The starting design is an 83-residue minibinder that rests two helices against a GNAT-family acetyltransferase from Anaerostipes and extends its C-terminal tail among the target's strands and helices.

Target sequence: MEIRLLNEEDDIDAVCGIYAASWKSTYRGIIPQEFLDNIDKEKWREGIQNSELISLVMMNGEKMIGTASYCASRFISLKGFGEIVSLYLLPDYYGNGYGRQLLQAAVDGLAELGYTYVFLWVLEENMRARTFYEKFGFQNSGDCLTDHIGGKDLRELRYIYKIKSEV

Starting binder sequence: GVEELKKELIELVRKDPSFSGSEYIIDYIQQKEEISKELLKNLIEEMKKGKTFEEALEIYKNMGEDAKKLQSLLILSGFKSQF

In silico complex, binder last:
């Protein structure tokens, strides 16, 4: 199992496929089913290729099984923070600690860029993700936002992590 | 003044059904010191004609650093940091 930066030779369709498969599995019962059933995986392509977004891929041999992305904060109000923008695995690879490895690699990438604080947004109803981030050491900051997804207003919670410099 | 333009554009963006993640766009408009008044006026004008925020911004995509940043935020607006 290898985690590395996405490169020019990688299959972007595979990355988009991981996003789509993970959305359909992770958000079942949270995001309206009709929206999930009709996801156009190409919606993420331009963002994945955006120079401001740094993407990691998790490889099992030649098979891409996971991806994470991060960048500088998309909020001016959190200027100086790093942001984890996505973290996804193919559903068949859940429950093996790969998610934690991928999260650690994204946090390390932000540390390498000089950030000491990291944030992300997690849907309030996604209890599995909230537990996952809390076990890693992220804390619910108490801040939230409402996003409109598939015709439904969904509340997202901001989680914050202080990067531990040098053990 | 600029604050009235910010409020007007933010209201238009909040009502735009064409994209999720509009809060990143709104934060930039609210918080950016010295945001281009000319860009704000142009975007407002186009959206009042019925264009989406994305369509309006495409017209003015080369109008300085504010336009470039808003485009980047728009491209990334559909991403979620879920597991």
């Amino acid at each position: 199992m290898e985690i590395r930066l996405l490169n020019e030779e990688d299959d972007i369709d595979a990355v988009c496929g991981i996003y789509a498969a993970s959305w359909k599995s992770t958000y079942r019962g949270i995001i309206p089913q009709e929206f999930l059933d009709n996801i156009d995986k190409e919606k993420w392509r331009e963002g994945i290729q955006n120079s401001e977004l740094i993407s990691l891929v998790m490889m099992n041999g030649e098979k891409m099984i996971g991806t994470a992305s991060y960048c500088a904060s998309r909020f001016i109000s959190l200027k100086g923070f790093g942001e984890i923008v996505s973290l996804y695995l193919l559903p068949d690879y859940y429950g093996n600690g790969y998610g934690r490895q991928l999260l650690q690699a994204a946090v390390d990438g932000l540390a390498e860029l000089g950030y000491t604080y990291v944030f992300l947004w997690v849907l309030e109803e996604n209890m599995r993700a909230r537990t996952f981030y809390e076990k890693f050491g992220f804390q619910n900051s108490g801040d939230c936002l409402t996003d409109h997804i598939g015709g439904k207003d969904l509340r997202e919670l901001r989680y914050i992590y202080k990067i531990k410099s040098e053990v | 003044g600029v604050e009235e333009l910010k409020k007007e554009l933010i209201e238009l963006v909040r009502k735009d059904p064409s994209f999720s993640g509009s809060e990143y766009i709104i934060d930039y408009i609210q918080q950016k010191e010295e945001i281009s008044k000319e860009l704000l006026k142009n975007l407002i004008e186009e959206m009042k004609k019925g264009k989406t925020f994305e369509e309006a911004l495409e017209i003015y995509k080369n109008m300085g650093e504010d336009a470039k940043k808003l485009q980047s935020l728009l491209i990334l607006s559909g991403f979620k940091s879920q597991f």

On binder helix 2, Tyr24 and Asp27 face the target loop running from Arg74 to Ser77. On helix 5, binder Leu76 lies against target Gly47, Leu53 and Arg74. In the tail, binder Phe79 fills a largely hydrophobic pocket, and binder Lys80 pairs with target Asp147 and Glu156.

All structures and effects on binding described here are computed, not measured. Each variant is made from the baseline, meaning the best design so far, and compared with it. Substitutions are always in the binder, and the residues they contact belong to the target.

With Ser81 to Asn, predicted affinity stays about level with the baseline. This tail position keeps its hydrogen bonds to the Ile84 and Val85 backbone, losing the one to Trp121 while adding contact with Ser86 and Leu120. The exchange appears even, and serine stays.

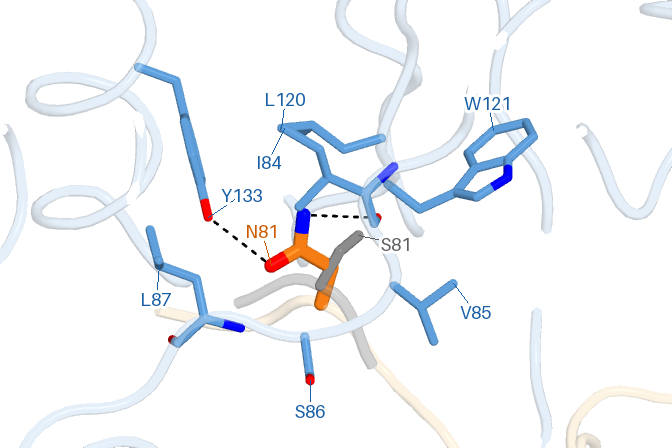
Ser81 to Asn, with the old side chain gray, the new one orange, and target residues including Ile84, Val85 and Trp121 blue. Here and below, any dashes link polar atoms that lie close in one sampled model; the text follows the consensus of the predictions, so the two can differ.

For Phe83 to Gln, modelled binding is essentially unchanged. The binder's last residue gives up Leu87, Gly99 and a backbone hydrogen bond to Asn126, but still touches Leu89 and Phe132. The ring seems dispensable, though the baseline keeps it.

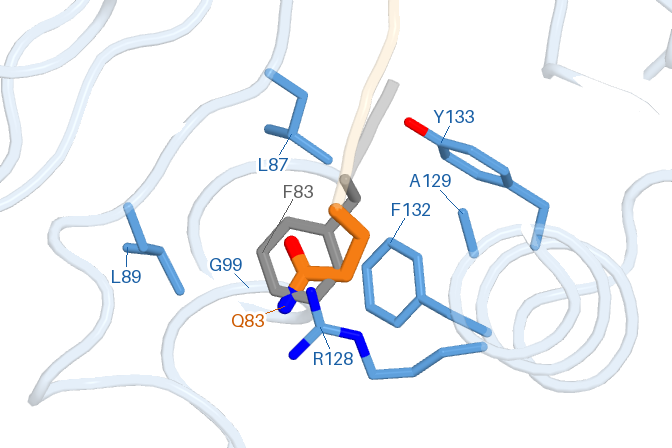
Phe83 to Gln beside target Leu87, Leu89 and Phe132.

Changing Asp27 to Val and Leu76 to Tyr is predicted to hurt badly. The binder cannot be placed reliably, so its new contacts are unknown. Valine cannot reproduce aspartate's hydrogen bonds to Ile76 and Ser77, and tyrosine may crowd the space by Gly47 and Leu53. Either could be responsible.

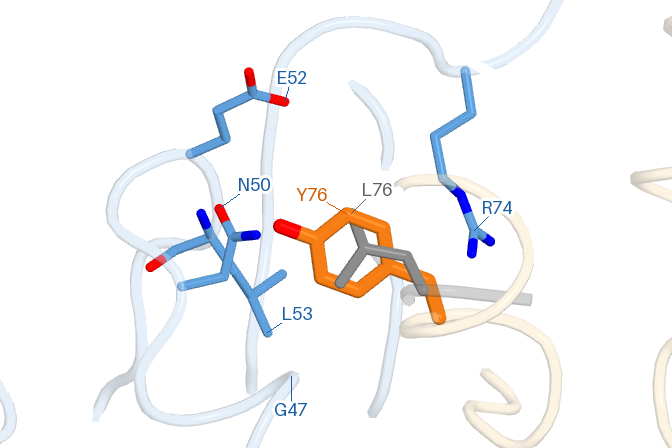
Leu76 to Tyr beside target Gly47, Leu53 and Arg74.

With Lys69 to Arg, Leu73 to Met and Ser81 to Met, predicted affinity falls. Arg69 gains a salt bridge to Glu52, but Met73 only grazes Arg74, and Met81 replaces serine's hydrogen bonds with packing. These losses may together outweigh the new charge pair.

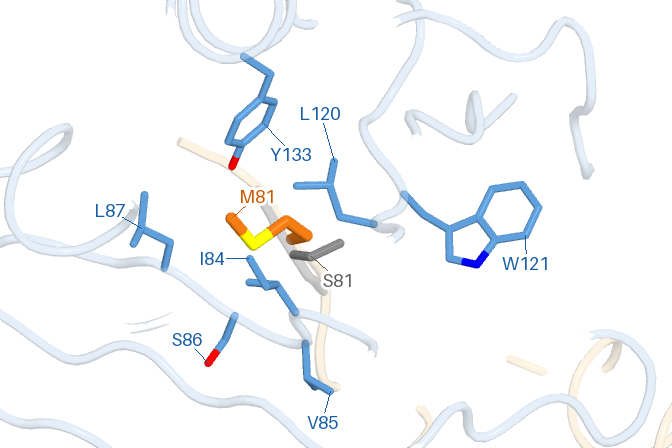
Ser81 to Met among target Ile84, Val85, Leu120 and Tyr133.

For Gln31 to His, Ile75 to Leu and Gly78 to Pro, modelled binding holds about steady. His31 adds contact with Ser77, Leu75 with Asn50, and Pro78 with Lys43 and Trp44, while binder Leu76 leaves target Gly47. The extra contact brings no net benefit, and the baseline stands.

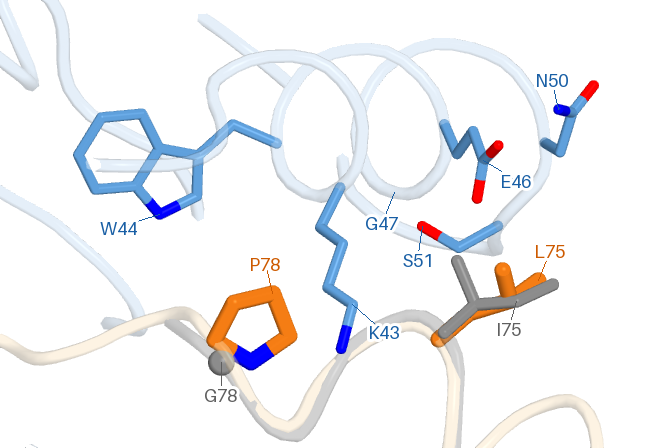
Ile75 to Leu and Gly78 to Pro near target Lys43, Trp44, Glu46 and Asn50.

The Gly21 to His substitution seems to do little to predicted binding. This loop residue keeps its backbone hydrogen bond to Asp147 and adds side-chain bonds to Asp147 and Glu156. Such bonds may only repay the cost of displacing water, and glycine stays.

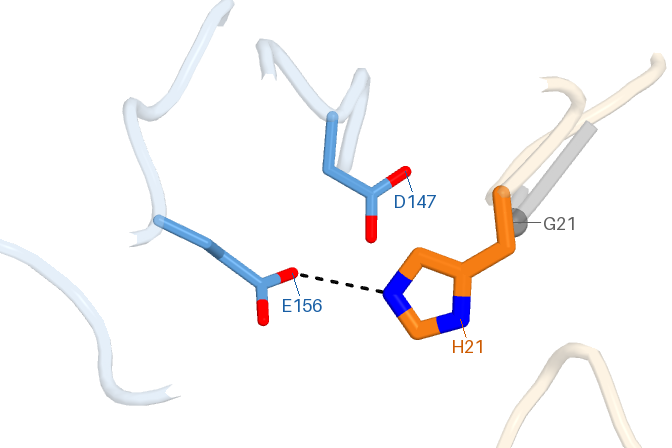
Gly21 to His beside target Asp147 and Glu156.

With Gln82 to Phe, predicted affinity is retained. The ring still lies against Tyr27, Val122 and Leu123 and also reaches Glu156, but hydrogen bonds to Trp121, Leu123 and Asn126 disappear. Packing plausibly compensates for them. The substitution is not carried forward.

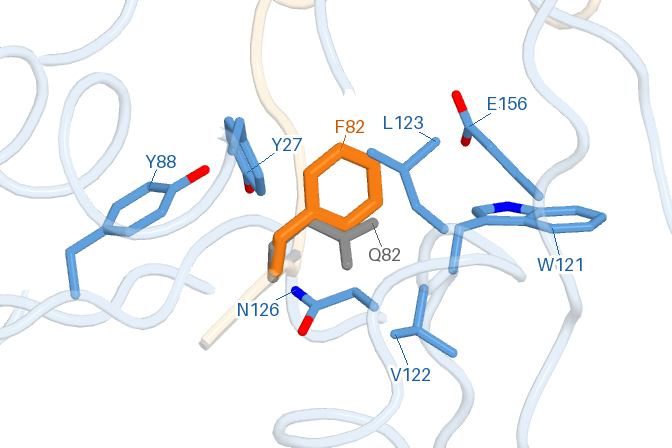
Gln82 to Phe among target Tyr27, Val122, Leu123 and Glu156.

For Tyr24 to Ile, Lys32 to Met and Leu73 to Phe, modelled binding deteriorates sharply. No dependable arrangement of the complex emerges. In the baseline, Tyr24 hydrogen-bonds to Arg74 and Glu83, Lys32 touches Ile76, and Leu73 rests on Arg74. Disturbing all three may undo the grip on that target loop.

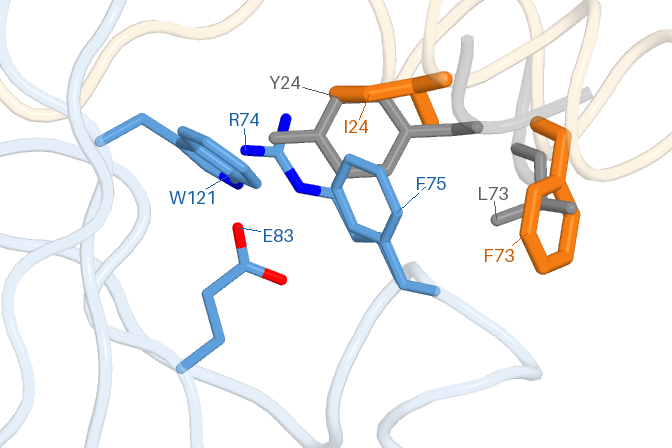
Tyr24 to Ile and Leu73 to Phe near target Arg74, Phe75 and Glu83.

Changing Asp27 to Glu and Ser72 to Thr is predicted to help. The longer acid keeps aspartate's contacts, adds a hydrogen bond to the Ser77 backbone and leans on Ile76. Thr72 meets Glu52, where serine had no consistent partner. Better reach or added packing could explain the gain, and both substitutions enter the baseline.

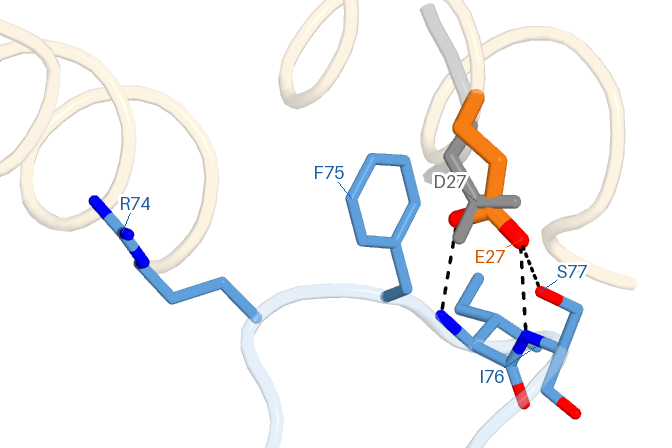
Asp27 to Glu beside target Phe75, Ile76 and Ser77.

With Phe83 to Gln on this new baseline, predicted affinity is again about the same. Glutamine keeps Leu87 and hydrogen-bonds to Tyr133, perhaps offsetting lost contact with Leu89, Tyr94, Gly99 and Phe132. The baseline is unchanged.

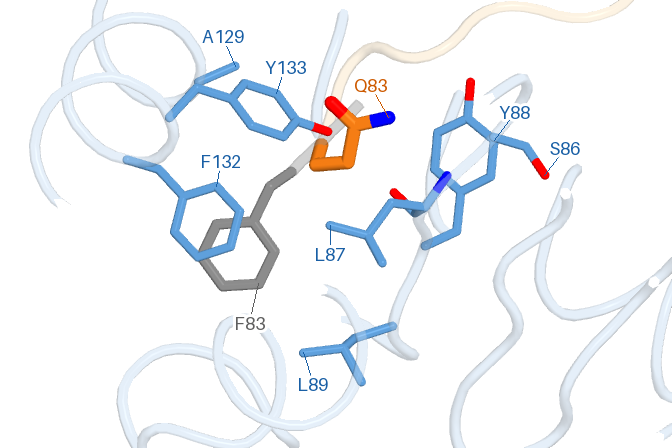
Phe83 to Gln near target Leu87, Phe132 and Tyr133.

For Glu23 to Gln, Tyr24 to Arg and Leu76 to Val, modelled binding drops steeply. The binder's position becomes uncertain, so explanations are tentative. Arginine would bring positive charge toward target Arg74, valine may underfill leucine's site by Leu53, and Gln23 could alter the contact with Leu145.

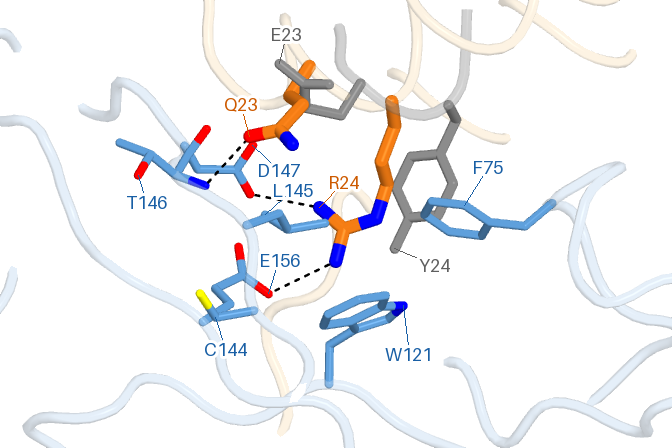
Tyr24 to Arg and Glu23 to Gln near target Phe75, Trp121 and Leu145.

The Gly78 to Ala substitution seems to improve predicted binding. Alanine preserves the backbone hydrogen bond to Trp44 and adds packing against that residue. It also favors a helix more than glycine does, which may steady the end of helix 5. Although a few contacts elsewhere lapse, Ala78 joins the baseline.

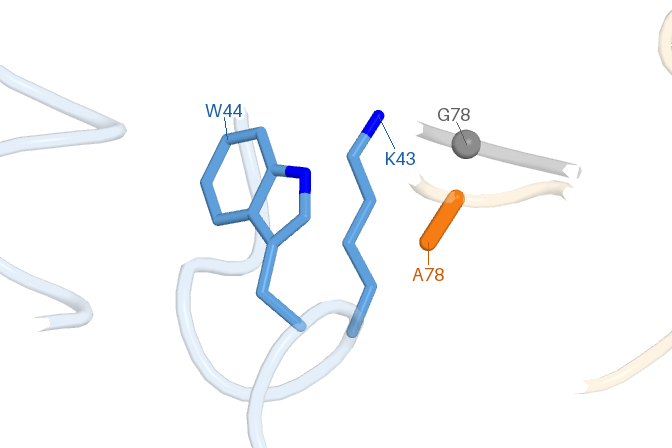
Gly78 to Ala beside target Lys43 and Trp44.

With Tyr24 to Arg and Ala78 to Ser, predicted affinity diminishes. Arg24 still lies against Arg74 and Phe75, but a hydrogen bond to Arg74 gives way to a close pair of positive charges. Ser78 shifts its packing from Trp44 to Lys43. Repulsion is a likely cost, though serine may contribute.

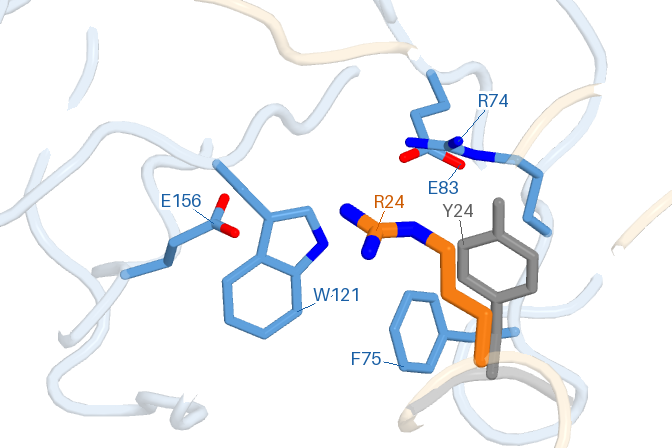
Tyr24 to Arg beside target Arg74, Phe75 and Glu83.

For Leu73 to Ala, Ser81 to Tyr and Phe83 to Gly, modelled binding is far weaker. Ala73 no longer reaches Arg74, and Gly83 has only a backbone hydrogen bond to Leu87 in place of the ring's packing. Tyr81 finds new partners, including Trp23, Tyr27 and Asp147, but these apparently cannot compensate, or its bulk may itself strain the tail.

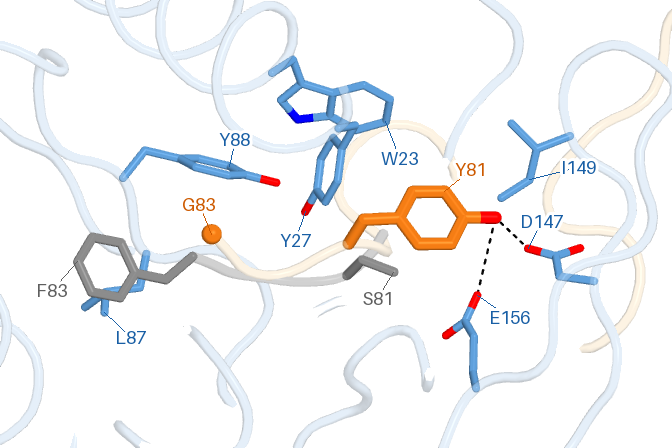
Phe83 to Gly and Ser81 to Tyr near target Trp23, Tyr27, Leu87 and Asp147.

Changing Pro17 to Lys, Ala78 to Lys and Phe83 to Gln is predicted to help. Lys17 reaches His148 from a previously unengaged loop position. Lys78 rests on Lys43 instead of Trp44, keeping its backbone bond to the latter. Gln83 leaves Phe132, hydrogen-bonds to Thr26 and touches Leu87, Tyr88 and Tyr94. Binder Tyr24 also gains hydrogen bonds to target Glu83 and Trp121. No single substitution can be credited, and all three enter the baseline.

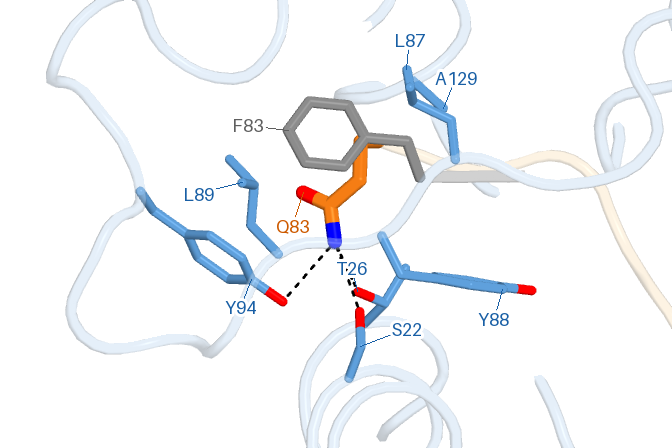
Phe83 to Gln among target Thr26, Leu87, Tyr88 and Tyr94.

With Glu27 to Trp, predicted affinity falls far below the baseline. The indole lies against Phe75 and Trp121, but glutamate's hydrogen bonds to Ile76 and Ser77 are gone. This loop appears to need a hydrogen-bond acceptor more than a large hydrophobic surface.

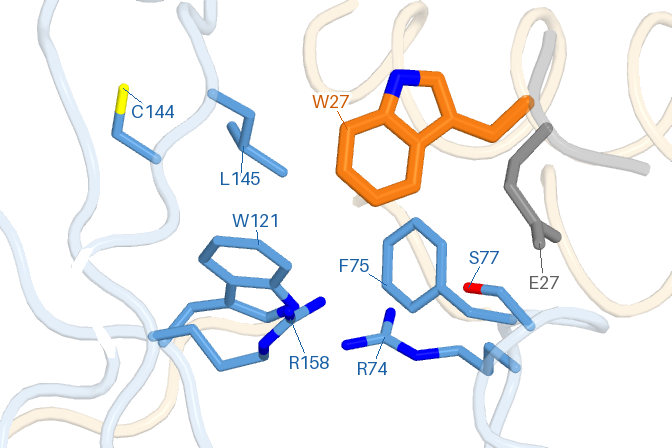
Glu27 to Trp near target Phe75, Ser77 and Trp121.

For Ser20 to Thr, Gln31 to Asp and Gln83 to Met, modelled binding deteriorates. Thr20 firms up a marginal contact with Ile149, which binder Lys80 loses, and Asp31 stays on Ile76. Met83 trades the Thr26 hydrogen bond for contact with Leu89 and Phe132 and a backbone bond to Ala129. The contacts do not clearly explain the decline.

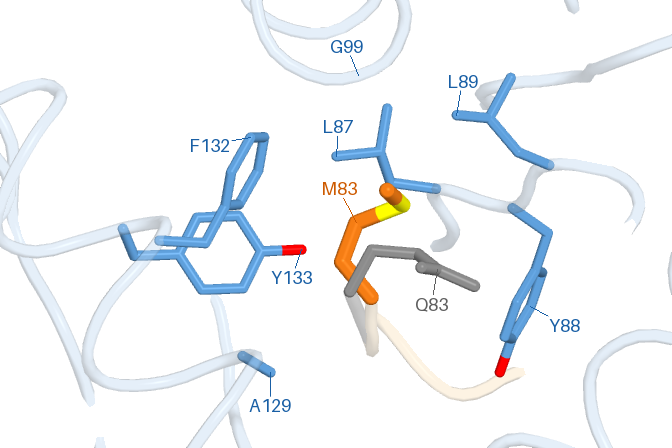
Gln83 to Met among target Leu87, Leu89, Ala129 and Phe132.

The Tyr24 to Met substitution seems to hurt predicted binding. Methionine maintains contact with Arg74 and Phe75 but loses the hydrogen bonds to Arg74, Glu83 and Trp121, suggesting that packing alone is insufficient here. Binder Lys69 also loses its salt bridge to target Glu52. Tyrosine stays.

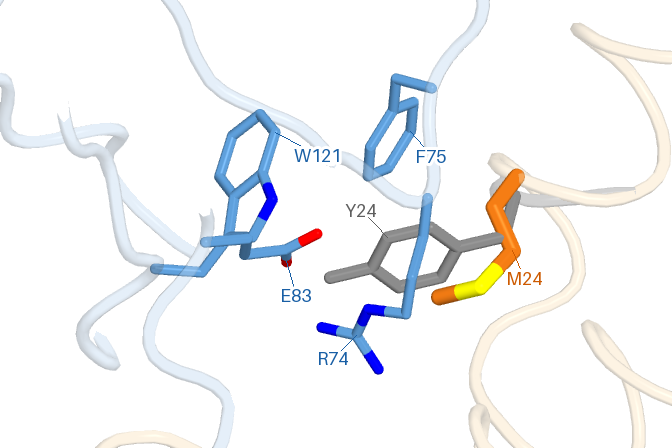
Tyr24 to Met beside target Arg74, Phe75, Glu83 and Trp121.

The best design overall carries Pro17 to Lys, Asp27 to Glu, Ser72 to Thr, Gly78 to Lys and Phe83 to Gln. Its interface is modelled with confidence, and it is predicted to bind far better than the start.

Final binder sequence: GVEELKKELIELVRKDKSFSGSEYIIEYIQQKEEISKELLKNLIEEMKKGKTFEEALEIYKNMGEDAKKLQTLLILSKFKSQQ

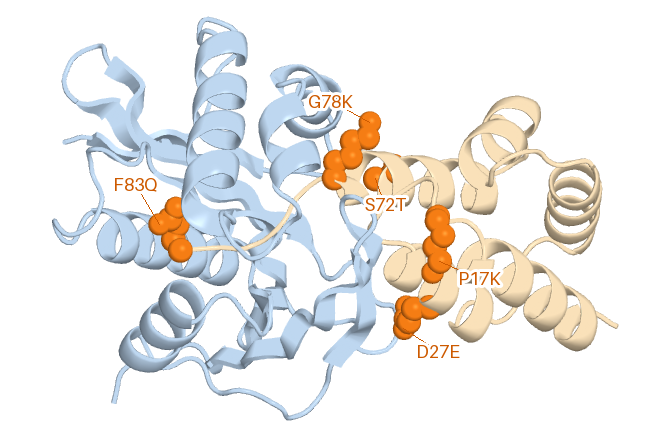
The final complex, with the target pale blue, the binder pale orange and side chains that differ from the start as orange spheres.

The predictions favor a binder that holds the target's Arg74 to Ser77 loop through both packing and hydrogen bonds, with tyrosine at binder position 24 and an acid at 27, glutamate in the best design. At binder position 78, alanine is preferred to glycine, and lysine also fits. The best design keeps Leu73 and Leu76 against target Arg74, Phe79 in the pocket formed by target Tyr19, Trp44 and Ile48, and Lys80 beside target Asp147 and Glu156. Support for these four is less direct, since the leucines change only in combinations and the other two are never varied.

The end of the binder's tail is more permissive, accepting serine or asparagine at 81 and glutamine or phenylalanine at 82 and 83. The predictions argue against giving up hydrogen bonds for hydrophobic side chains at 24 or 27. With less certainty, they also disfavor positive charge at 24, resizing the two leucines, and bulky residues at 81.